The target is a PTS EIIB type-2 domain-containing protein from Bacillota, part of the family of bacterial sugar-uptake phosphotransferase proteins.

Target sequence: MKIACVCAMGLGSSLILRMTVETALKQLHMKDVEVEVVDTSTARGSQADIIVSSHSFCEQLSDMGVAMIEVVNYTDANYIKEQLQKILFAQ

The starting design was a nanobody of 117 residues, numbered here sequentially along the chain.

Starting design: QVQLQESGGGLVQAGGSLRLSCAASGSTSSINGMGWYRQAPGKQRELVAVIVYGATRYADSVKGRFTISRDNAKNTVYLQMDSLRPEDTAVYYCNARTISYREKEYWGQGTQVTVSS

Co-folded model of the target and the binder:
């Protein structure tokens, strides 16, 4: 499974978001999950199963048909964990 | 084009254990979530346990007693059922799903588990 963190410029915020996602994955004991940080054009060419990003980027990518986690607080691992659980288990 | 084959059901005394197995075959590459549901006579089918990339979820009624696991090399999911109670008596169904698009859902034929008091 591949998770794409879609960020603009600014390595600090993109690194924080990736670390937060990885923390949530660890808390869920998830295996075989790749996490990458990409821009919007790379995200469109990716094979991501889940996109994690801000509201504006999630809107820009809404036509991809990919599950999305919209994040306001990039350090909120519990929120990302809850959203992952909804996507993974709401079936 | 996915087939699910359950095994391991049967009759067991209360307090006993059983291990259910579900082997997936066919076009399994898009199947990311697998789990177990159960249906007792006259009741709705309910989630028992599900596993997705190592992450697990359990019904409250089975937490601490049941353990779901997956062997990726065999495309097989297991349900270890310990401390069985008469209320666990049901037909147990294996389920497999795609995660991102919910395009396909697959069910096994079910295996009977009967827990005697």
């Amino acid at each position: 499974m591949k998770i794409a963190c879609v960020c603009a410029m600014g390595l600090g915020s993109s690194l924080i978001l990736r670390m937060t996602v990885e923390t949530a994955l660890k808390q869920l004991h998830m295996k075989d999950v790749e996490v990458e940080v990409v821009d919007t054009s790379t995200a469109r060419g990716s094979q991501a199963d889940i996109i994690v990003s801000s509201h504006s980027f999630c809107e820009q990518l809404s036509d991809m048909g990919v599950a999305m986690i919209e994040v306001v607080n990039y350090t909120d691992a519990n929120y990302i964990k809850e959203q992952l659980q909804k996507i993974l288990f709401a079936q | 084009q996915v087939q699910l084959q359950e095994s391991g059901g049967g009759l067991v005394q209360a307090g006993g254990s059983l291990r259910l197995s579900c082997a997936a075959s066919g076009s399994t590459s898009s199947i990311n979530g697998m789990g177990w549901y159960r249906q007792a006579p006259g009741k709705q089918r309910e989630l028992v346990a599900v596993i997705v990339y190592g992450a697990t979820r359990y019904a409250d009624s089975v937490k601490g007693r049941f353990t779901i696991s997956r062997d990726n090399a065999k495309n097989t999911v297991y349900l270890q059922m310990d401390s069985l109670r008469p209320e666990d008596t049901a037909v147990y169904y294996c389920n497999a799903r795609t995660i991102s698009y919910r395009e396909k859902e697959y069910w096994g034929q079910g295996t009977q588990v009967t827990v005697s008091s």

Its three binding loops are CDR1 (around residue 32), CDR2 (around 55) and CDR3 (around 100). How it sat on the target was unclear, because the model gave no placement that could be trusted, so its contacts cannot be described. No binding was measured: the structures and the effects reported below are all output from a structure prediction model. Each candidate was compared with the parent, the best design up to that point.

## Tyr101

The first candidate carried lysine in place of Tyr101, in CDR3. With no dependable pose for the parent, what the tyrosine touched is unknown.

The substitution was predicted to be beneficial, and the candidate became the parent. In the new model, the Lys101 side chain hydrogen-bonded to the backbone of the target's Met64 and lay against its Gly65. A long, polar side chain can plausibly reach exposed backbone in this way, though without a view of the old contacts the gain cannot be fully explained.

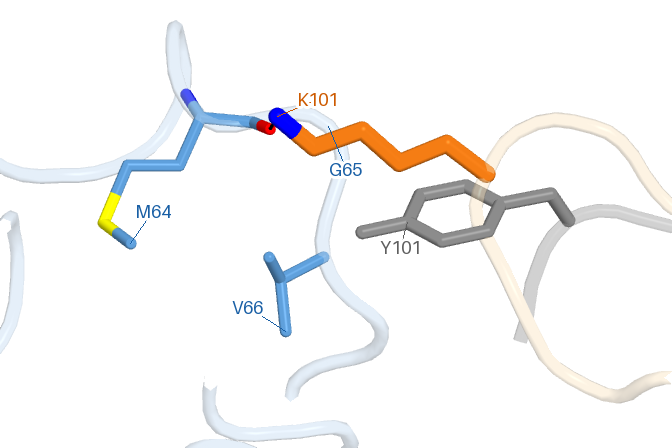
Lysine (orange) in place of Tyr101 (gray), with the target's Met64, Gly65 and Val66 in blue. The close-ups each come from a single predicted structure, whose polar contacts are dashed; the text goes by what most predictions agree on, which may be fewer bonds.

## Arg57 and Arg97

This candidate combined valine in place of Arg57, in CDR2, with glutamine in place of Arg97, in CDR3. In the parent, Arg57 lay against the target's Phe89, and Arg97 made only slight contact with its Leu88.

Predicted affinity was far lower, and the parent stayed. Neither new residue could be placed reliably. Both substitutions removed a long, positively charged side chain, which may have cost the loops their hold, but the pair does not show which loss mattered.

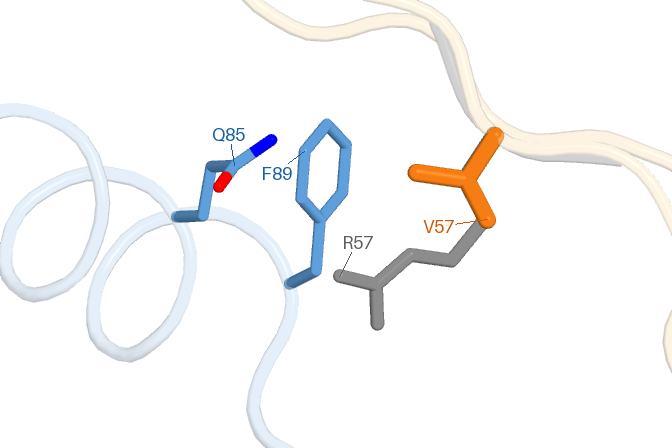
Valine in place of Arg57, laid onto the earlier pose, near the target's Gln85 and Phe89.

## Asn32 and Tyr53

Here arginine took the place of Asn32, in CDR1, and serine the place of Tyr53, in CDR2. Asn32 had no lasting contact with the target. Tyr53 lay against the target's Met1, Met30 and Asp32, and its backbone hydrogen-bonded with the backbone of Lys31.

By the score, the candidate was superior to the parent, and both substitutions were carried forward. Arg32 formed a salt bridge with the target's Asp49 and also rested on Met1. Ser53 kept the backbone bond to Lys31 but lost the tyrosine's packing, and a hydrogen bond from the binder's Asn72 to Asp32 disappeared. The new pairing of opposite charges probably outweighed these losses, although the two substitutions were not tested apart.

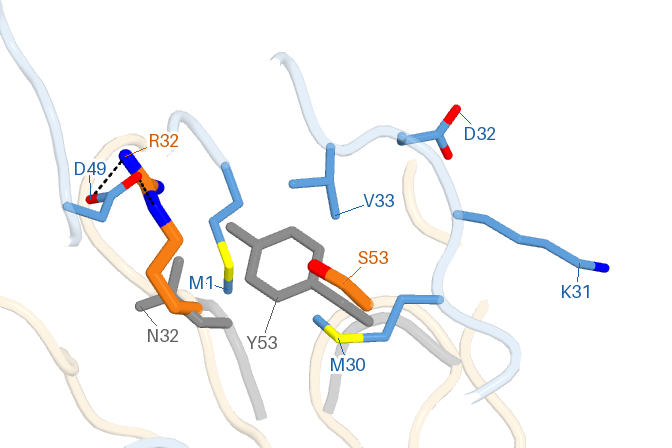
Arginine in place of Asn32 and serine in place of Tyr53, with the target's Met1, Met30, Lys31, Asp32, Val33 and Asp49.

## Val52 and Arg97

The next candidate had threonine in place of Val52, in CDR2, and isoleucine in place of Arg97. Val52 lay against the target's Leu88, and the Arg97 side chain hydrogen-bonded to the backbone of that same residue.

Together they were predicted to be strongly deleterious, so the parent was kept. No dependable pose remained. Isoleucine cannot make a side-chain hydrogen bond, which may be part of the reason, but the threonine's share is unknown.

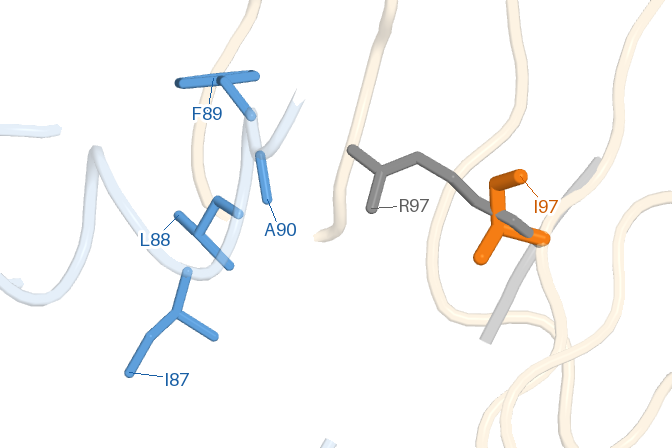
Isoleucine in place of Arg97, laid onto the earlier pose, near the target's Ile87, Leu88, Phe89 and Ala90.

## Gly33

A single substitution followed: valine in place of Gly33, in CDR1. The glycine, which has no side chain beyond hydrogen, had no steady contact with the target.

The change was predicted to strengthen binding, and valine was retained. The binder's Val33 now lay against the target's Leu88, and the whole pose shifted. Two framework residues joined in: Tyr37 hydrogen-bonded to the backbone of Ala90 and packed against it, while Leu47 met Phe89. In exchange, Arg32 lost its packing on Met1 and Asp49, and Val52 its contact with Leu88. A likely reason is that valine gave the greasy Leu88 a nonpolar partner.

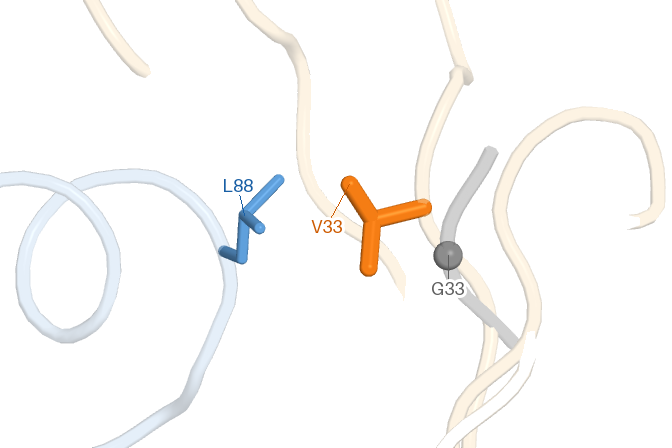
Valine in place of Gly33, beside the target's Leu88.

## Thr56 and Arg57

Two neighbors in CDR2 changed next, with tyrosine in place of Thr56 and serine in place of Arg57. Thr56 shared a backbone-to-backbone hydrogen bond with the target's Lys31. The Arg57 side chain hydrogen-bonded to the backbone of Leu28 and lay against His29, Met30 and Phe89.

Predicted affinity was higher, and both substitutions entered the parent. Tyr56 kept the backbone bond and added packing on Lys31 and Asp32. Ser57 hydrogen-bonded through its side chain to the backbone of Leu28 and His29, still touching Met30 and Phe89. Elsewhere, the binder's Glu105 came to rest on Ala90. The tyrosine's broad ring offers more surface than threonine, a plausible source of gain, but the two effects cannot be separated.

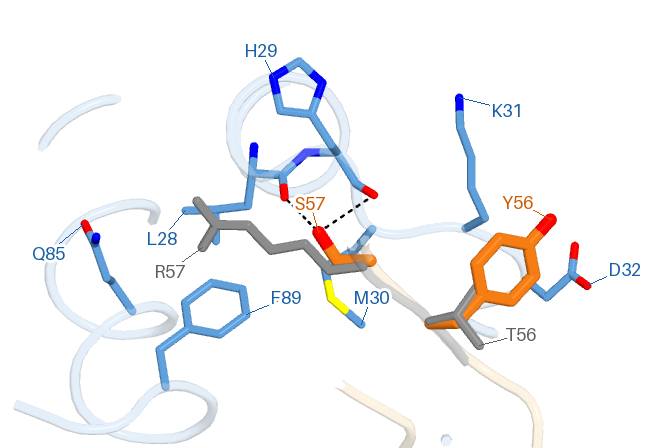
Tyrosine in place of Thr56 and serine in place of Arg57, with the target's Leu28, His29, Met30, Lys31, Asp32, Gln85 and Phe89.

## Ser100

In CDR3, valine was tried in place of Ser100, which only grazed the target's Gly65 and Ala67.

The substitution was predicted to be neutral, and the parent was left unchanged. Val100 made the same marginal contacts. With so little touching the target, swapping a small polar side chain for a nonpolar one probably had little to act on.

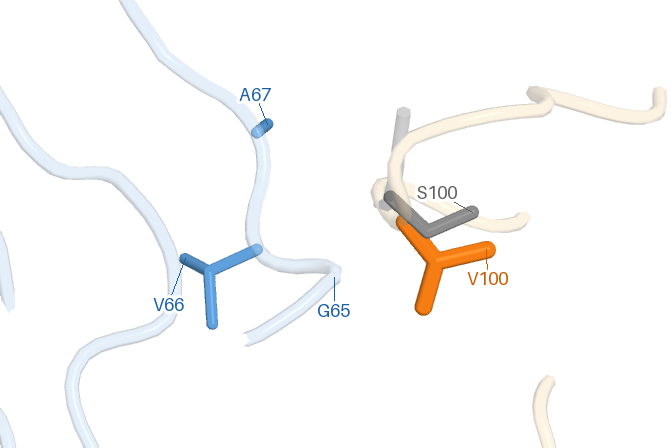
Valine in place of Ser100, near the target's Gly65, Val66 and Ala67.

## Ala55

This candidate placed isoleucine at Ala55, in CDR2, where the small alanine lay against the target's Val33.

It was much inferior to the parent by the score and was not kept. Ile55 packed on the target's Met30 and Phe89 instead, and the pose moved. Arg32 regained packing on Asp49, and Val52 reached Leu88 and Phe89, but the binder's Val33 lost Leu88 and Tyr37 lost both its contacts with Ala90. The bulkier side chain probably did not fit the parent's arrangement.

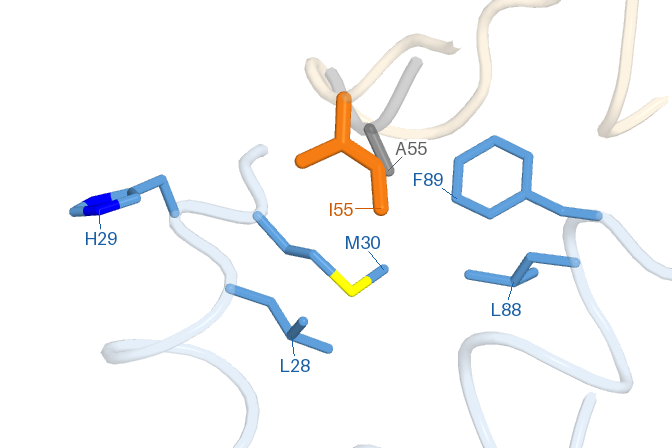
Isoleucine in place of Ala55, the old binder laid onto the new pose, with the target's Leu28, His29, Met30, Leu88 and Phe89.

## Arg32 and Ser53

Methionine replaced Arg32 while threonine replaced Ser53. Arg32 held its salt bridge with the target's Asp49, and Ser53 now shared a backbone-to-backbone hydrogen bond with Met1.

The pair was predicted to weaken binding severely, and the parent remained. Neither residue had a trustworthy position afterward. Uncharged methionine cannot form a salt bridge, which may account for some of the loss; the effect of threonine alone is unresolved.

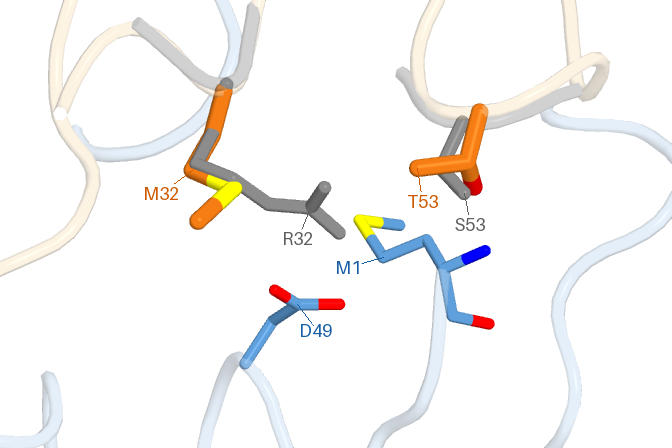
Methionine in place of Arg32 and threonine in place of Ser53, laid onto the earlier pose, near the target's Met1 and Asp49.

## Val33 and Lys101

Isoleucine was substituted for the binder's Val33, and asparagine for Lys101. The valine lay against the target's Leu88, whereas Lys101, since the pose had changed, only brushed Gly65.

Predicted affinity was essentially unchanged, and neither substitution was adopted. Ile33 kept the contact with Leu88. Asn101 gained a backbone-to-backbone hydrogen bond with Gly65 and packed on it, and the binder's Ile99 reached the target's Ile50. Valine and isoleucine are both nonpolar and similar in shape, which fits the small effect, but the added contacts brought no predicted gain.

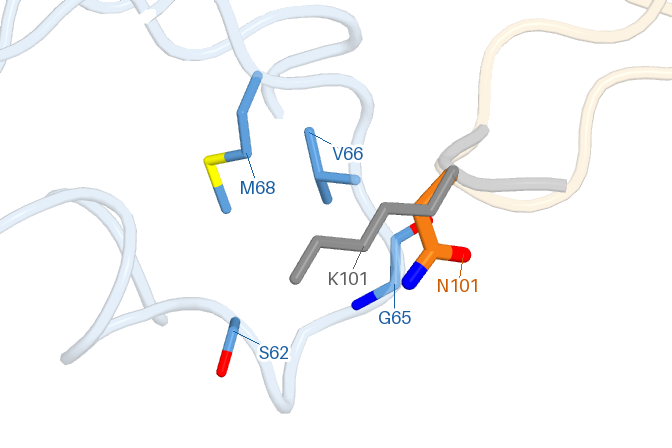
Asparagine in place of Lys101, with the target's Ser62, Gly65, Val66 and Met68.

## Ser57

Methionine was then tried in place of Ser57, whose side chain hydrogen-bonded to the backbone of Leu28 and His29 and which also touched Met30 and Phe89.

The result was predicted to be neutral, so serine stayed. Met57 lost the hydrogen bonds but kept its packing on Met30 and Phe89. Its larger nonpolar surface may have made up for the lost polar contacts.

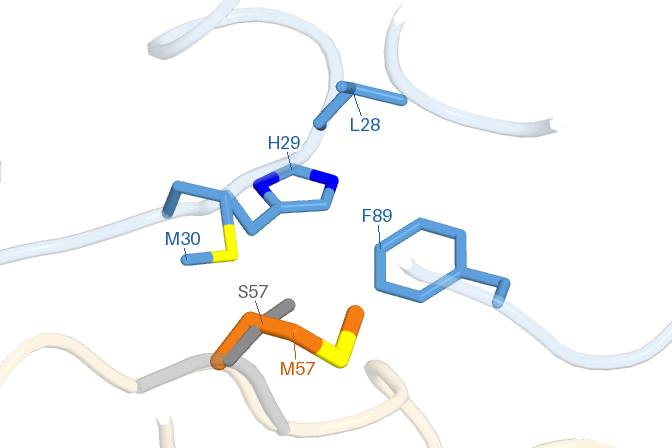
Methionine in place of Ser57, with the target's Leu28, His29, Met30 and Phe89.

## Ser53

Aspartate was placed at Ser53, where the parent had a backbone-to-backbone hydrogen bond with the target's Met1.

This candidate was inferior by the score, and the parent held. The Asp53 side chain did hydrogen-bond to the backbone of Met1. Arg97 also gained a bond to the backbone of Phe89, and Ile99 a contact with Ile50, while Ser57 lost its packing on Phe89. The likeliest drawback is repulsion, since the new negative charge sat close to the target's Asp49.

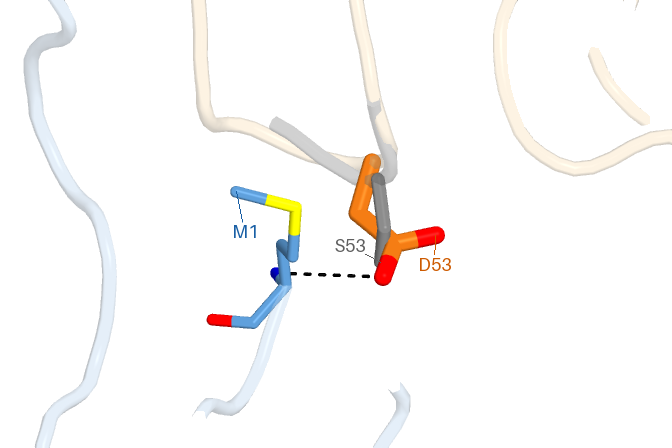
Aspartate in place of Ser53, beside the target's Met1.

## Asn95 and Glu105

Two CDR3 substitutions were paired: phenylalanine for Asn95 and methionine for Glu105. Asn95 made slight contact with the target's Ala90, and Glu105 lay against that same residue.

The combination was predicted to be strongly deleterious and was dropped. Phe95 only skimmed Leu88 and Ala90, and Met105 still packed on Ala90. Arg97 picked up Ile87, but both it and Ser57 lost Phe89. These modest changes do not explain so large a drop.

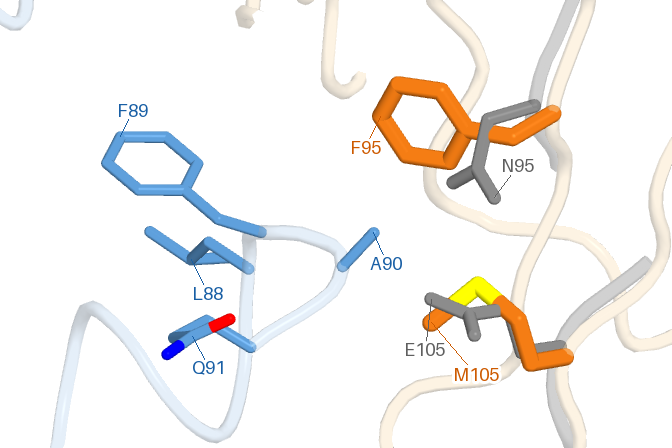
Phenylalanine in place of Asn95 and methionine in place of Glu105, with the target's Leu88, Phe89, Ala90 and Gln91.

## Ala55 and Glu105

Valine in place of Ala55 was combined with tyrosine in place of Glu105. Ala55 lay against the target's Val33, and Glu105 against Ala90.

Predicted affinity fell sharply, leaving the parent in place. Val55 turned to Met30 and Phe89, Tyr105 found no steady contact, and the pose shifted much as it had with isoleucine at 55: the binder's Val33 lost Leu88, and Tyr37 lost Ala90. Added bulk at 55 is again a plausible cause, though tyrosine at 105 may have contributed.

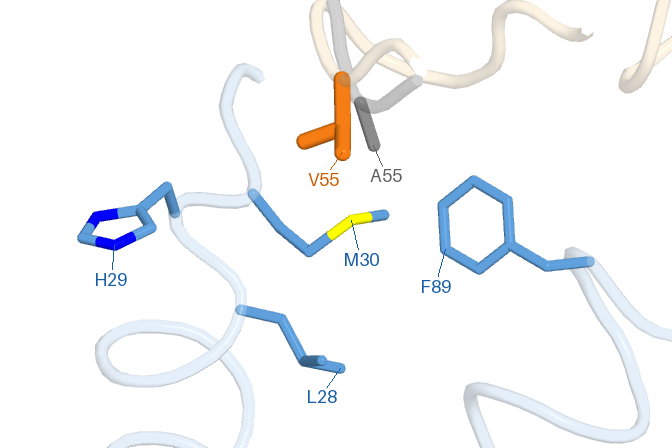
Valine in place of Ala55, the old binder laid onto the new pose, with the target's Leu28, His29, Met30 and Phe89.

## Ser53 and Tyr56

Proline was put in place of Ser53, and glutamine in place of Tyr56. Ser53 had its backbone bond with the target's Met1; Tyr56 had one with Lys31 and packed on Lys31 and Asp32.

Binding was predicted to be far weaker, and the parent was retained. No reliable pose survived. Glutamine lacks tyrosine's aromatic surface and proline stiffens the backbone, so either may have hurt.

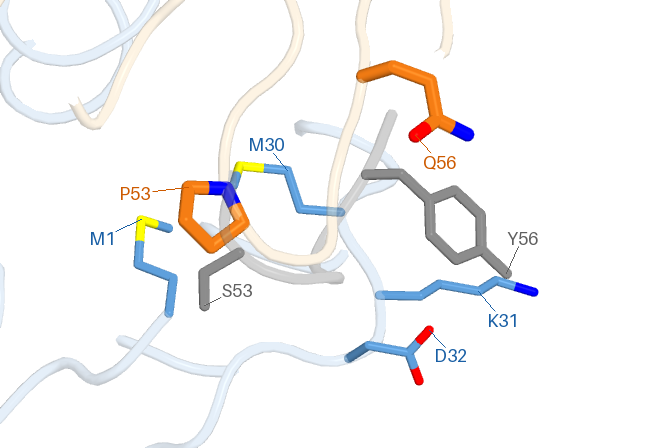
Proline in place of Ser53 and glutamine in place of Tyr56, near the target's Met1, Met30, Lys31 and Asp32.

## Arg32

Finally, tyrosine alone replaced Arg32, which held the salt bridge with the target's Asp49.

The substitution was predicted to be deleterious, though not drastically so, and arginine was kept. Tyr32 hydrogen-bonded to Asp49 and packed on it, and Ser53 touched Met1. A neutral side chain probably satisfies an acidic residue less well than a positively charged one.

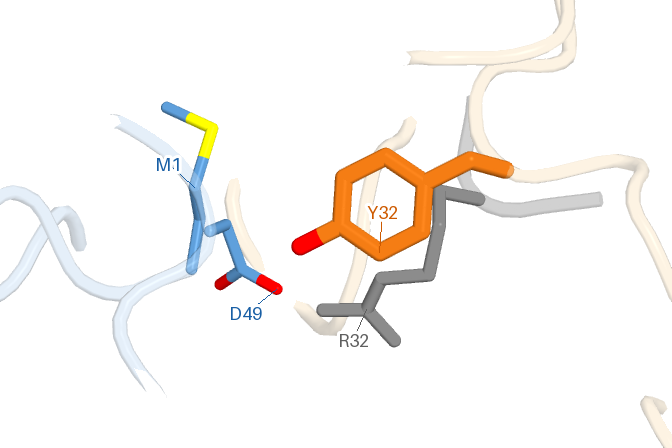
Tyrosine in place of Arg32, with the target's Met1 and Asp49.

## The best design and what this target wants

The best design was the parent established by the tyrosine and serine substitutions at 56 and 57. It differed from the start by Arg32, Val33, Ser53, Tyr56, Ser57 and Lys101, and its predicted affinity was far higher. Unlike the start, it had a confident predicted pose.

Final design: QVQLQESGGGLVQAGGSLRLSCAASGSTSSIRVMGWYRQAPGKQRELVAVIVSGAYSYADSVKGRFTISRDNAKNTVYLQMDSLRPEDTAVYYCNARTISKREKEYWGQGTQVTVSS

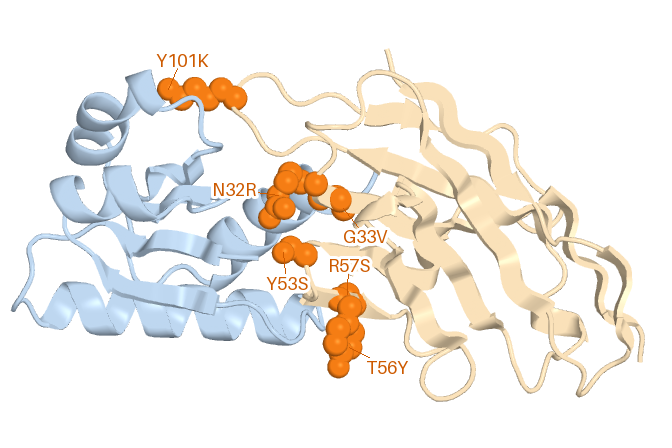
The whole final complex, target in pale blue and binder in pale orange, with the side chains that differ from the start as orange spheres.

The predictions favor a binder that grips the target's Met1, the loop from His29 to Val33, Asp49, and the closing stretch from Lys86 to Ala90. Position 32 wants a positive charge facing Asp49; tyrosine there was predicted to be weaker even with a hydrogen bond. Position 33 wants a modest nonpolar side chain against Leu88, and valine served well. Position 55 is best kept small: isoleucine alone was predicted to be costly, and valine fared badly in a pair.

At 53, serine is the safest choice and a negative charge near Asp49 is best avoided; threonine and proline failed only in combinations. Tyrosine at 56 is favored for its packing on Lys31 and Asp32, with the doubt that it was never tested alone. Position 57 tolerates serine or methionine. Arg97, which in the final model hydrogen-bonded to the backbone of Lys86 and Ile87 and lay against Phe89, is worth keeping, as is Glu105 beside Ala90, though both were replaced only alongside other residues. Positions 100 and 101 sit at the margin in the final pose, and changes there promise little.